Biochemist: The target is bacterial molybdopterin-guanine dinucleotide biosynthesis protein A: MRWVKGVKCLEEYVLELCFDNGERRRVDLRPHLSGEIFEPLKDVQYFRQVVVNTDIDTIVWPNNADFSPDFLYEISESLTEVAKPAKNNN

The starting nanobody is: QVQLVESGGGLVQAGGSLRLSCAASGSISSNNFMGWYRQAPGKQRELVAAIASVGITYYADSVKGRFTISRDNAKNTVYLQMNSLKPGDTAVYYCNLRASSWEENDDYWGQGTQVTVSS

Co-folded model of the target and the binder:
């Protein structure tokens, strides 16, 4: 099971997440804000108030909206820096 | 370490008012929100109201228009003004702080303060 250890808001509806395995991943939550509990998150200022809830090891907002860590991992993209073509073949 | 100290609970008649306070001490990341939860006997703990450090608020439907959350960032203190109290508001009220900064996460609870609303 994955769990979220860190969160940072990168831009409107886009977060950077740090997972328990050390991966840093980018997630765009814009298409996932359906439902009554997620309606406040459509306000960008509200969306930015995200923290990690260490009791459940995932992100949460002031109204207790959350996403499962496994879902966040599934829909996110690795932020591992794409190595420029500077190979270690001297 | 963060410590949360709650005060202001008590016994009040229906239609009355109470003001809860929760002072947070210690070092707190700037990205945080504080809130009030309540738990009545035999019920699950429920979120009542929350306020972010930037002033954005949330209220449960059951308390909208009756309760007001506010905070003093200089004192790291959150207040819950509870007006037009009903017997259904009877519960232990808990203060909560959540904060996150660069993979450092804080989640603290107060010990609770009893609010009893008599009819």
């Amino acid at each position: 099971m994955r769990w979220v250890k860190g969160v940072k808001c990168l831009e409107e509806y886009v977060l950077e997440l740090c997972f328990d395995n050390g991966e840093r991943r980018r997630v765009d939550l814009r298409p996932h804000l359906s439902g009554e509990i997620f309606e406040p998150l459509k306000d960008v200022q509200y969306f930015r108030q995200v923290v990690v809830n260490t009791d459940i090891d995932t992100i949460v907002w002031p109204n207790n909206a959350d996403f499962s860590p496994d879902f966040l991992y599934e829909i996110s993209e690795s932020l591992t820096e794409v190595a420029k073509p500077a190979k270690n073949n001297n | 370490q963060v410590q949360l100290v709650e005060s202001g609970g008590g016994l009040v008649q229906a239609g009355g008012s109470l003001r809860l306070s929760c002072a947070a001490s210690g070092s707190i990341s700037s990205n945080n929100f504080m809130g009030w939860y309540r738990q009545a006997p035999g019920k699950q703990r429920e979120l009542v109201a929350a306020i972010a450090s930037v002033g954005i608020t949330y209220y449960a439907d059951s308390v909208k228009g009756r309760f007001t959350i506010s905070r003093d960032n200089a004192k790291n203190t959150v207040y819950l003004q509870m007006n037009s109290l009903k017997p259904g508001d009877t519960a232990v009220y808990y203060c909560n702080l959540r904060a996150s900064s660069w993979e450092e996460n804080d989640d603290y609870w107060g010990q609770g303060t009893q609010v009893t609303v008599s009819s």

However plausible, all the structures and binding effects here are computed, not measured.

Biochemist: Numbering each chain sequentially, the first variant is E103S/D107E in the nanobody's CDR3. Glu103 grazes target Lys5, Gly6 and Cys18, while Asp107 sits near target Asp55. I claim it's predicted to bind better than its parent. Agree?

Structural biologist: Disagree; it's predicted to bind far worse, with no reliable pose. Glutamate keeps a negative charge that may repel Asp55, but I can't separate the two substitutions.

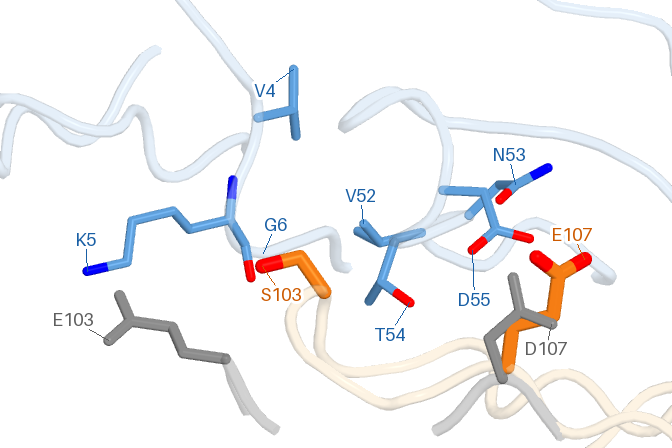
E103S/D107E overlaid on the parent's pose near target Lys5, Gly6 and Asp55, with old side chains gray, new ones orange and target residues blue. Dashes in these pictures mark polar contacts in a single prediction; the text goes by what most predictions agree on, which may be fewer bonds.

Biochemist: In CDR1, Asn31 hydrogen-bonds to the backbone of target Val50. Is N31Y likely to harm binding?

Structural biologist: Yes, likely very harmful. No convincing complex emerges. Tyrosine is probably too long to replace a compact amide against the backbone.

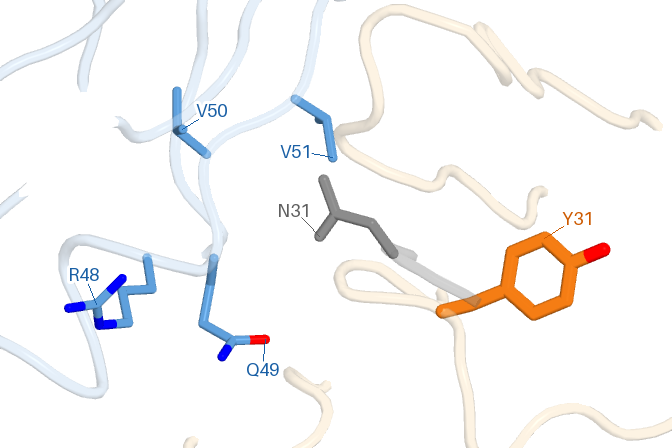
N31Y beside target Gln49, Val50 and Val51.

Biochemist: In CDR2, Ala50 rests on target Pro62, and Ile56 on the target's helical Gln45, Tyr46 and Gln49. Does predicted binding go up, down or stay flat with A50E/I56S?

Structural biologist: Sharply down, with no dependable pose. Either burying a charge against proline or stripping hydrophobic surface from the helix could be responsible.

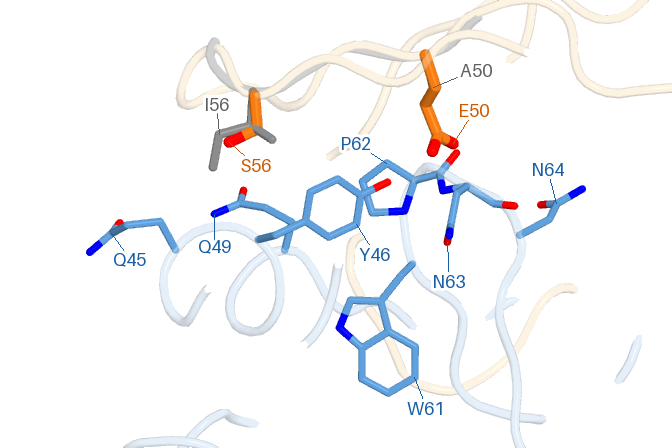
A50E/I56S overlaid on the parent's pose near target Tyr46, Gln49 and Pro62.

Biochemist: CDR3's Asn105 hydrogen-bonds to the backbone of target Lys5 and lies against target Val52. Your verdict on N105W: tighter, looser or the same?

Structural biologist: Much looser, by prediction, and the placement is uncertain. A bulky indole probably can't reproduce asparagine's polar fit.

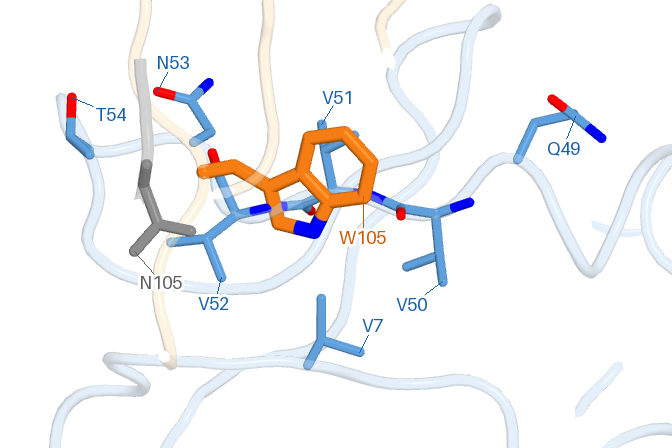
N105W overlaid on the parent's pose near target Val7, Val52 and Thr54.

Biochemist: Back to Asp107, next to the target's like-charged Asp55. Would D107N strengthen the modelled grip?

Structural biologist: Yes, it does, and this becomes the parent. Asn107 hydrogen-bonds to target Asn53 and Asp55. The amide keeps aspartate's size, drops the charge and adds a donor, apparently turning repulsion into attraction. Elsewhere, nanobody Val54 now touches target Gln49, and nanobody Arg98 hydrogen-bonds to target Asn64.

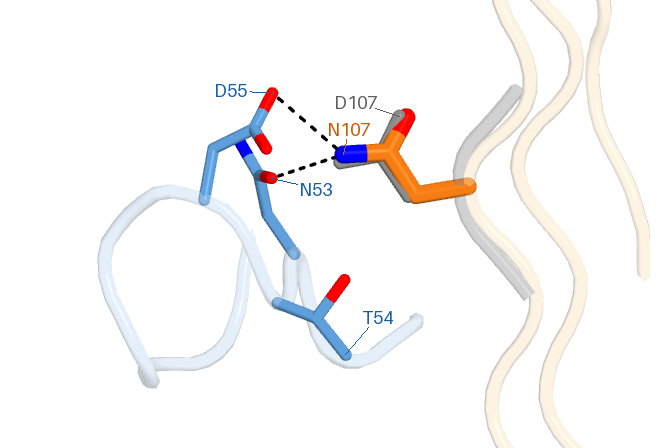
D107N beside target Asn53, Thr54 and Asp55.

Biochemist: Glu104, in CDR3, has no lasting contact with the target. How does E104I affect computed affinity?

Structural biologist: It decreases. Isoleucine finds no steady partner either, although neighboring Glu103 now leans on target Cys18. The contacts don't explain the loss.

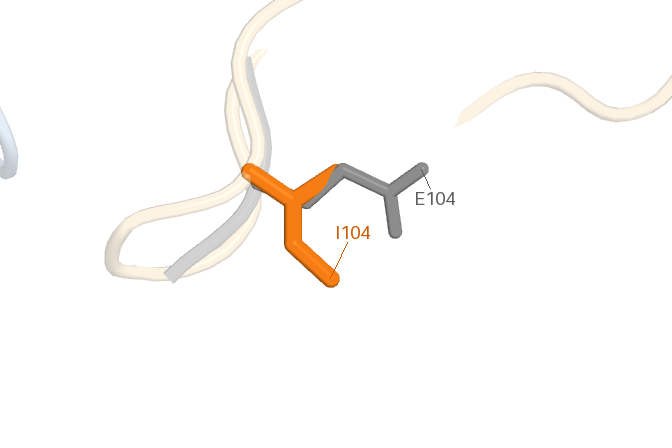
E104I, with no target residue close enough to draw.

Biochemist: CDR2's Tyr58 lies against target Asn63. Suppose I say Y58N is a better predicted binder than the parent.

Structural biologist: I disagree; it comes out far worse. Asn58 still touches Asn63, so contact alone seems insufficient. The broad aromatic ring may cover that loop better.

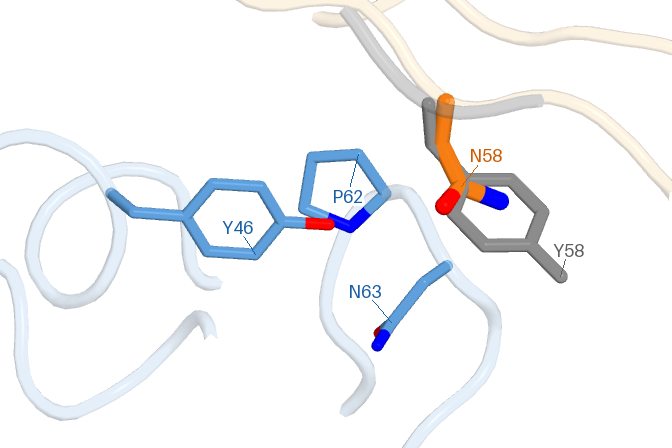
Y58N near target Tyr46, Pro62 and Asn63.

Biochemist: Is N105L expected to hurt? It replaces the asparagine that meets target Val52 and the Lys5 backbone.

Structural biologist: Yes, badly, and no credible pose is found. Leucine is close to asparagine in size, but its side chain can't hydrogen-bond, which suggests bulk isn't the only issue here.

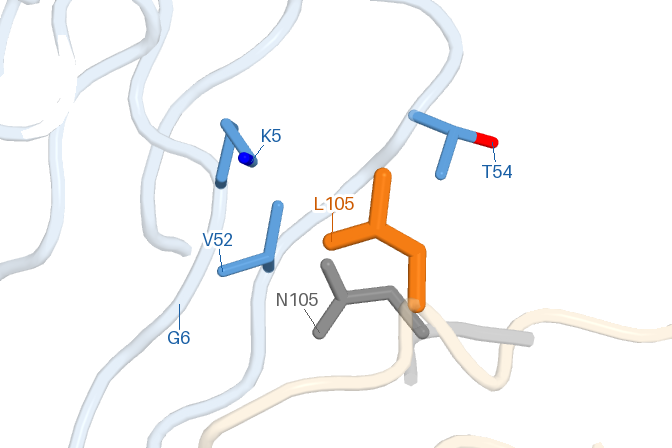
N105L near target Lys5, Gly6 and Val52.

Biochemist: A50G/Y58L changes the residues on target Pro62 and Asn63, respectively. Up, down or flat?

Structural biologist: Predicted binding falls steeply, without a settled pose. Losing both a methyl group and a ring plausibly leaves that target loop poorly supported, though each one's share is unknown.

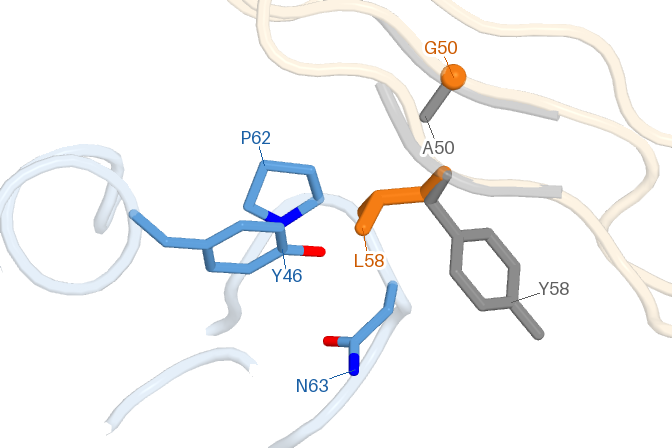
A50G/Y58L overlaid on the parent's pose near target Tyr46, Pro62 and Asn63.

Biochemist: Arg98, in CDR3, lies along target Val51 and Asn53 and hydrogen-bonds to Asn64. Is R98T tighter, looser or the same?

Structural biologist: Far looser in the prediction. Threonine keeps the Val51 and Asn53 contacts but loses the hydrogen bond. It probably lacks the reach to link the target's strand and loop.

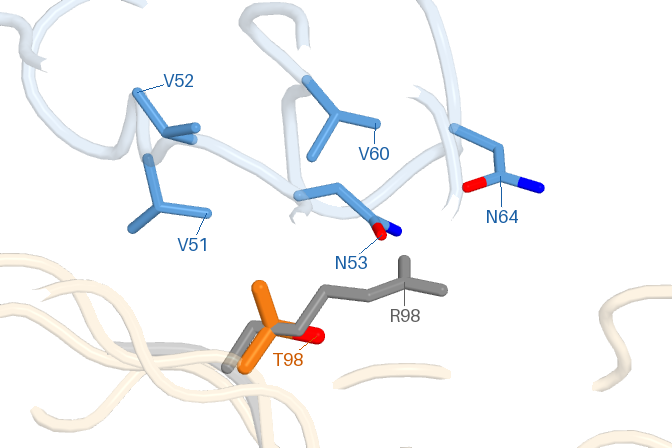
R98T near target Val51, Asn53 and Asn64.

Biochemist: CDR2's Ala52 sits against target Gln49. Would A52V give a stronger predicted hold?

Structural biologist: No, a much weaker one. The valine touches both Gln49 and target Pro62, but nanobody Val54 loses its Gln49 contact. I infer a tight space where extra bulk displaces CDR2.

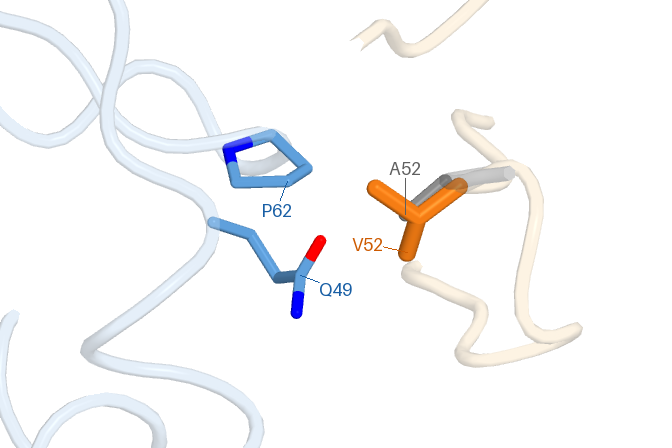
A52V beside target Gln49 and Pro62.

Biochemist: Evaluate N31I/S53T. Asn31 bonds to the target's Val50 backbone, while CDR2's Ser53 has no stable target contact.

Structural biologist: Predicted affinity drops greatly, and the pose is unresolved. Isoleucine's side chain can't make that hydrogen bond, which fits the N31Y result, but S53T may contribute too.

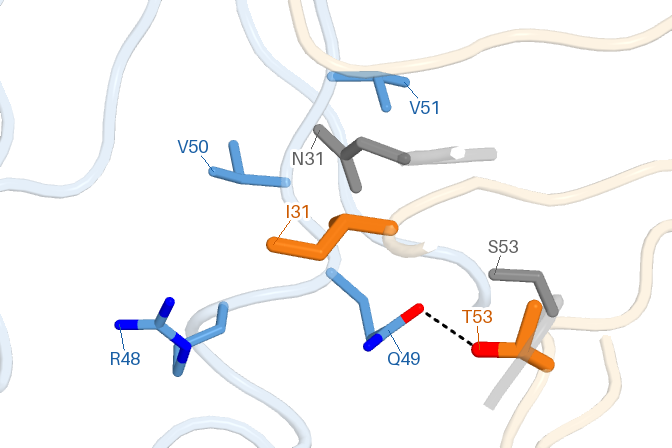
N31I/S53T near target Arg48, Gln49 and Val50.

Biochemist: A50V/Y58Q also alters the pair on target Pro62 and Asn63. My claim is that it beats the parent. Agree?

Structural biologist: Disagree; predicted binding is worse. Both contacts survive, and Gln58 adds a hydrogen bond to target Tyr46. However, nanobody Leu47, Val54 and Arg98 lose their packing against target Asn64, Gln49 and Asn53, respectively. One new bond apparently doesn't offset a disturbed fit.

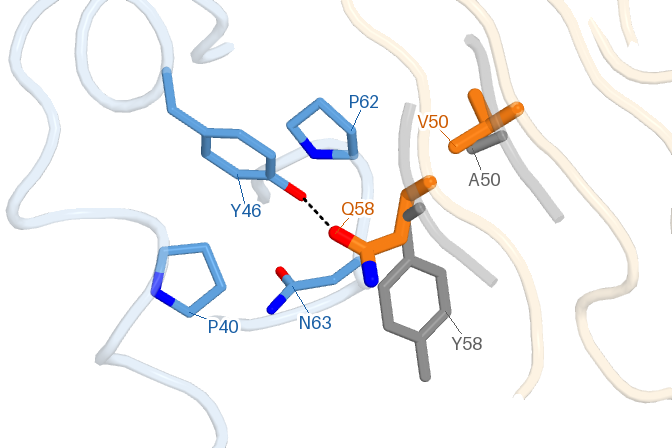
A50V/Y58Q near target Tyr46, Pro62 and Asn63.

Biochemist: Is A50D/R98L likely to be harmful? Ala50 touches target Pro62, and Arg98 spans target Val51, Asn53 and Asn64.

Structural biologist: Yes, severely, by prediction. The nanobody docks differently, with Asp50 forming salt bridges to target Lys8 and Arg24, and Leu98 against Lys8. Those contacts seem a poor exchange for the original arrangement.

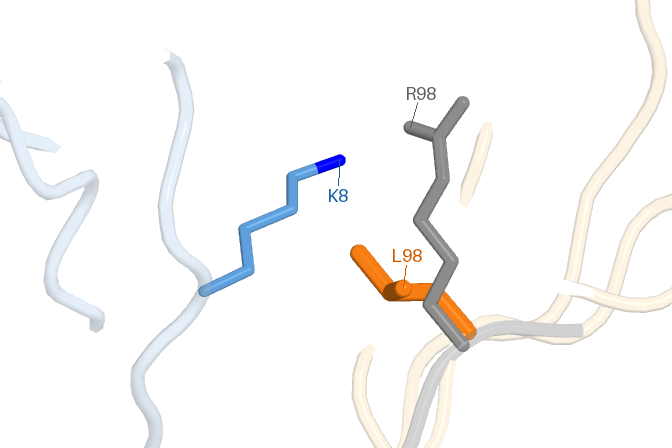
R98L near target Lys8, with the parent overlaid on the variant's pose.

Biochemist: Take N105T, at the position touching target Val52 and the Lys5 backbone. Does modelled binding rise, fall or hold?

Structural biologist: It falls a long way, with no trustworthy pose. Threonine is polar, but shorter and branched. Since tryptophan and leucine also fare badly, the site probably needs asparagine's particular reach and hydrogen-bonding geometry.

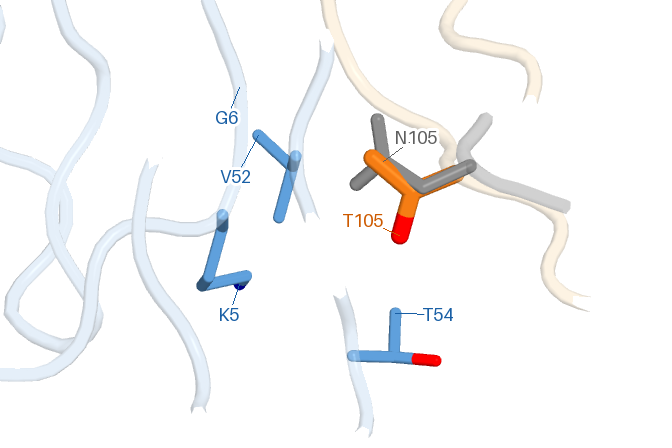
N105T near target Lys5, Gly6 and Val52.

Biochemist: CDR2's Thr57 just brushes target Tyr46, and Glu103 has no persistent target contact in this parent. What's the verdict on T57Y/E103D?

Structural biologist: Predicted to be tighter, so it's the new parent. Tyr57 still only skims Tyr46, and Asp103 has no steady partner. These contacts don't account for the gain, and I can't credit either substitution alone.

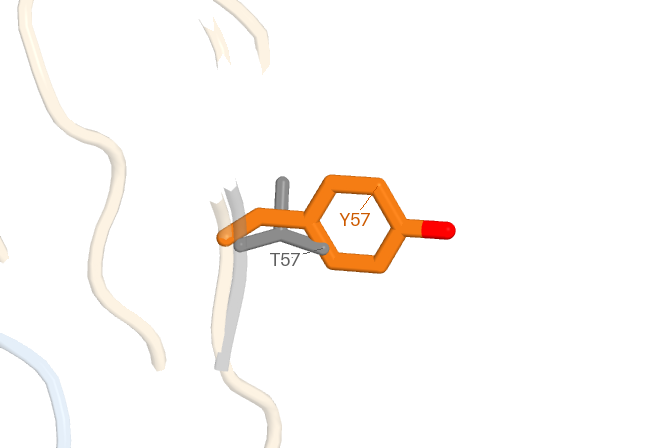
T57Y, with no target residue near enough to show.

Biochemist: Tyr58 rests on target Asn63. CDR3's Ser100 touches target Val51 and hydrogen-bonds to the target's Val52 backbone. Would Y58V/S100N strengthen the computed grip?

Structural biologist: No, it weakens greatly, leaving no clear pose. Every variant replacing Tyr58 loses ground, and asparagine may also be too large for serine's place against the strand.

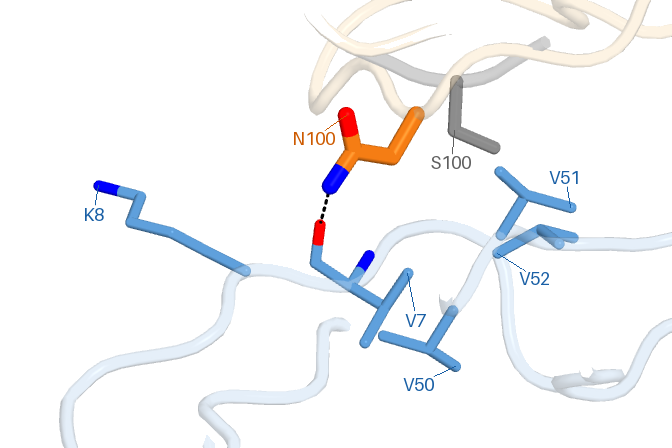
S100N near target Val50, Val51 and Val52.

Biochemist: Ala99, in CDR3, makes only glancing contact with target Val51. What does A99M do to expected affinity?

Structural biologist: It decreases sharply, and the complex can't be placed reliably. A long side chain might disrupt the loop between nanobody Arg98 and Ser100, though so faint a contact offers little evidence.

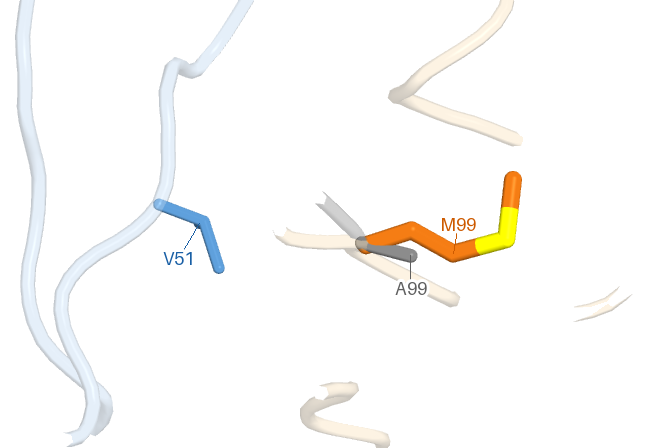
A99M overlaid on the parent's pose beside target Val51.

Biochemist: Which design comes out best overall?

Structural biologist: The one carrying T57Y/E103D/D107N. It's predicted to bind far better than the starting nanobody, with moderate confidence in the interface. Its sequence is: QVQLVESGGGLVQAGGSLRLSCAASGSISSNNFMGWYRQAPGKQRELVAAIASVGIYYYADSVKGRFTISRDNAKNTVYLQMNSLKPGDTAVYYCNLRASSWDENDNYWGQGTQVTVSS

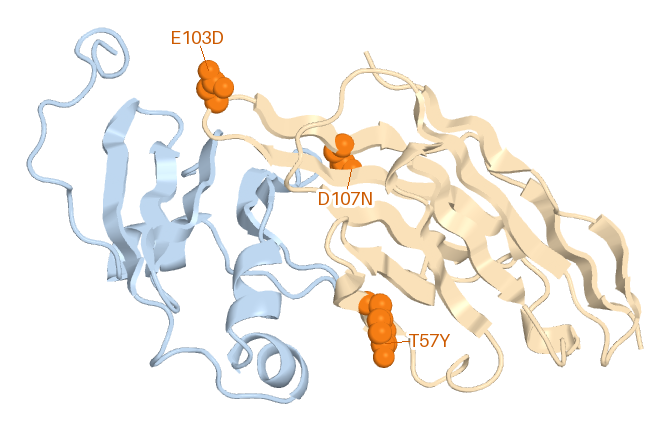
The final complex, with the target pale blue, the nanobody pale orange and side chains that differ from the start as orange spheres.

Biochemist: So what does this target want from a binder?

Structural biologist: The predictions favor compact polar side chains against its backbone: nanobody Asn31 at target Val50, Ser100 at target Val52, and Asn105 at target Lys5. Beside target Asp55, they favor a neutral amide at position 107. Nanobody Arg98 supplies the length to reach from target Val51 and Asn53 to Asn64.

Around the target's helix and Pro62 loop, they favor alanine at nanobody positions 50 and 52, hydrophobic Ile56 and aromatic Tyr58, although positions 50, 56 and 100 change only in paired substitutions. Tyr57 and Asp103 are favored together, for unclear reasons.

Other modelled contacts go untested. Nanobody Trp102 covers the target's strands around Gly6 to Lys8, Glu16 to Cys18, and Arg24. Nanobody Phe33 lies on target Val51, Trp61 and Pro62, while framework Tyr37 and Trp109 hydrogen-bond to target Asn64 and Asp55, respectively.

The predictions argue against negative charge facing target Asp55, extra bulk at nanobody positions 52 and 99, shrinking Tyr58 or Arg98, and trading the backbone-bonding asparagines for hydrophobic residues.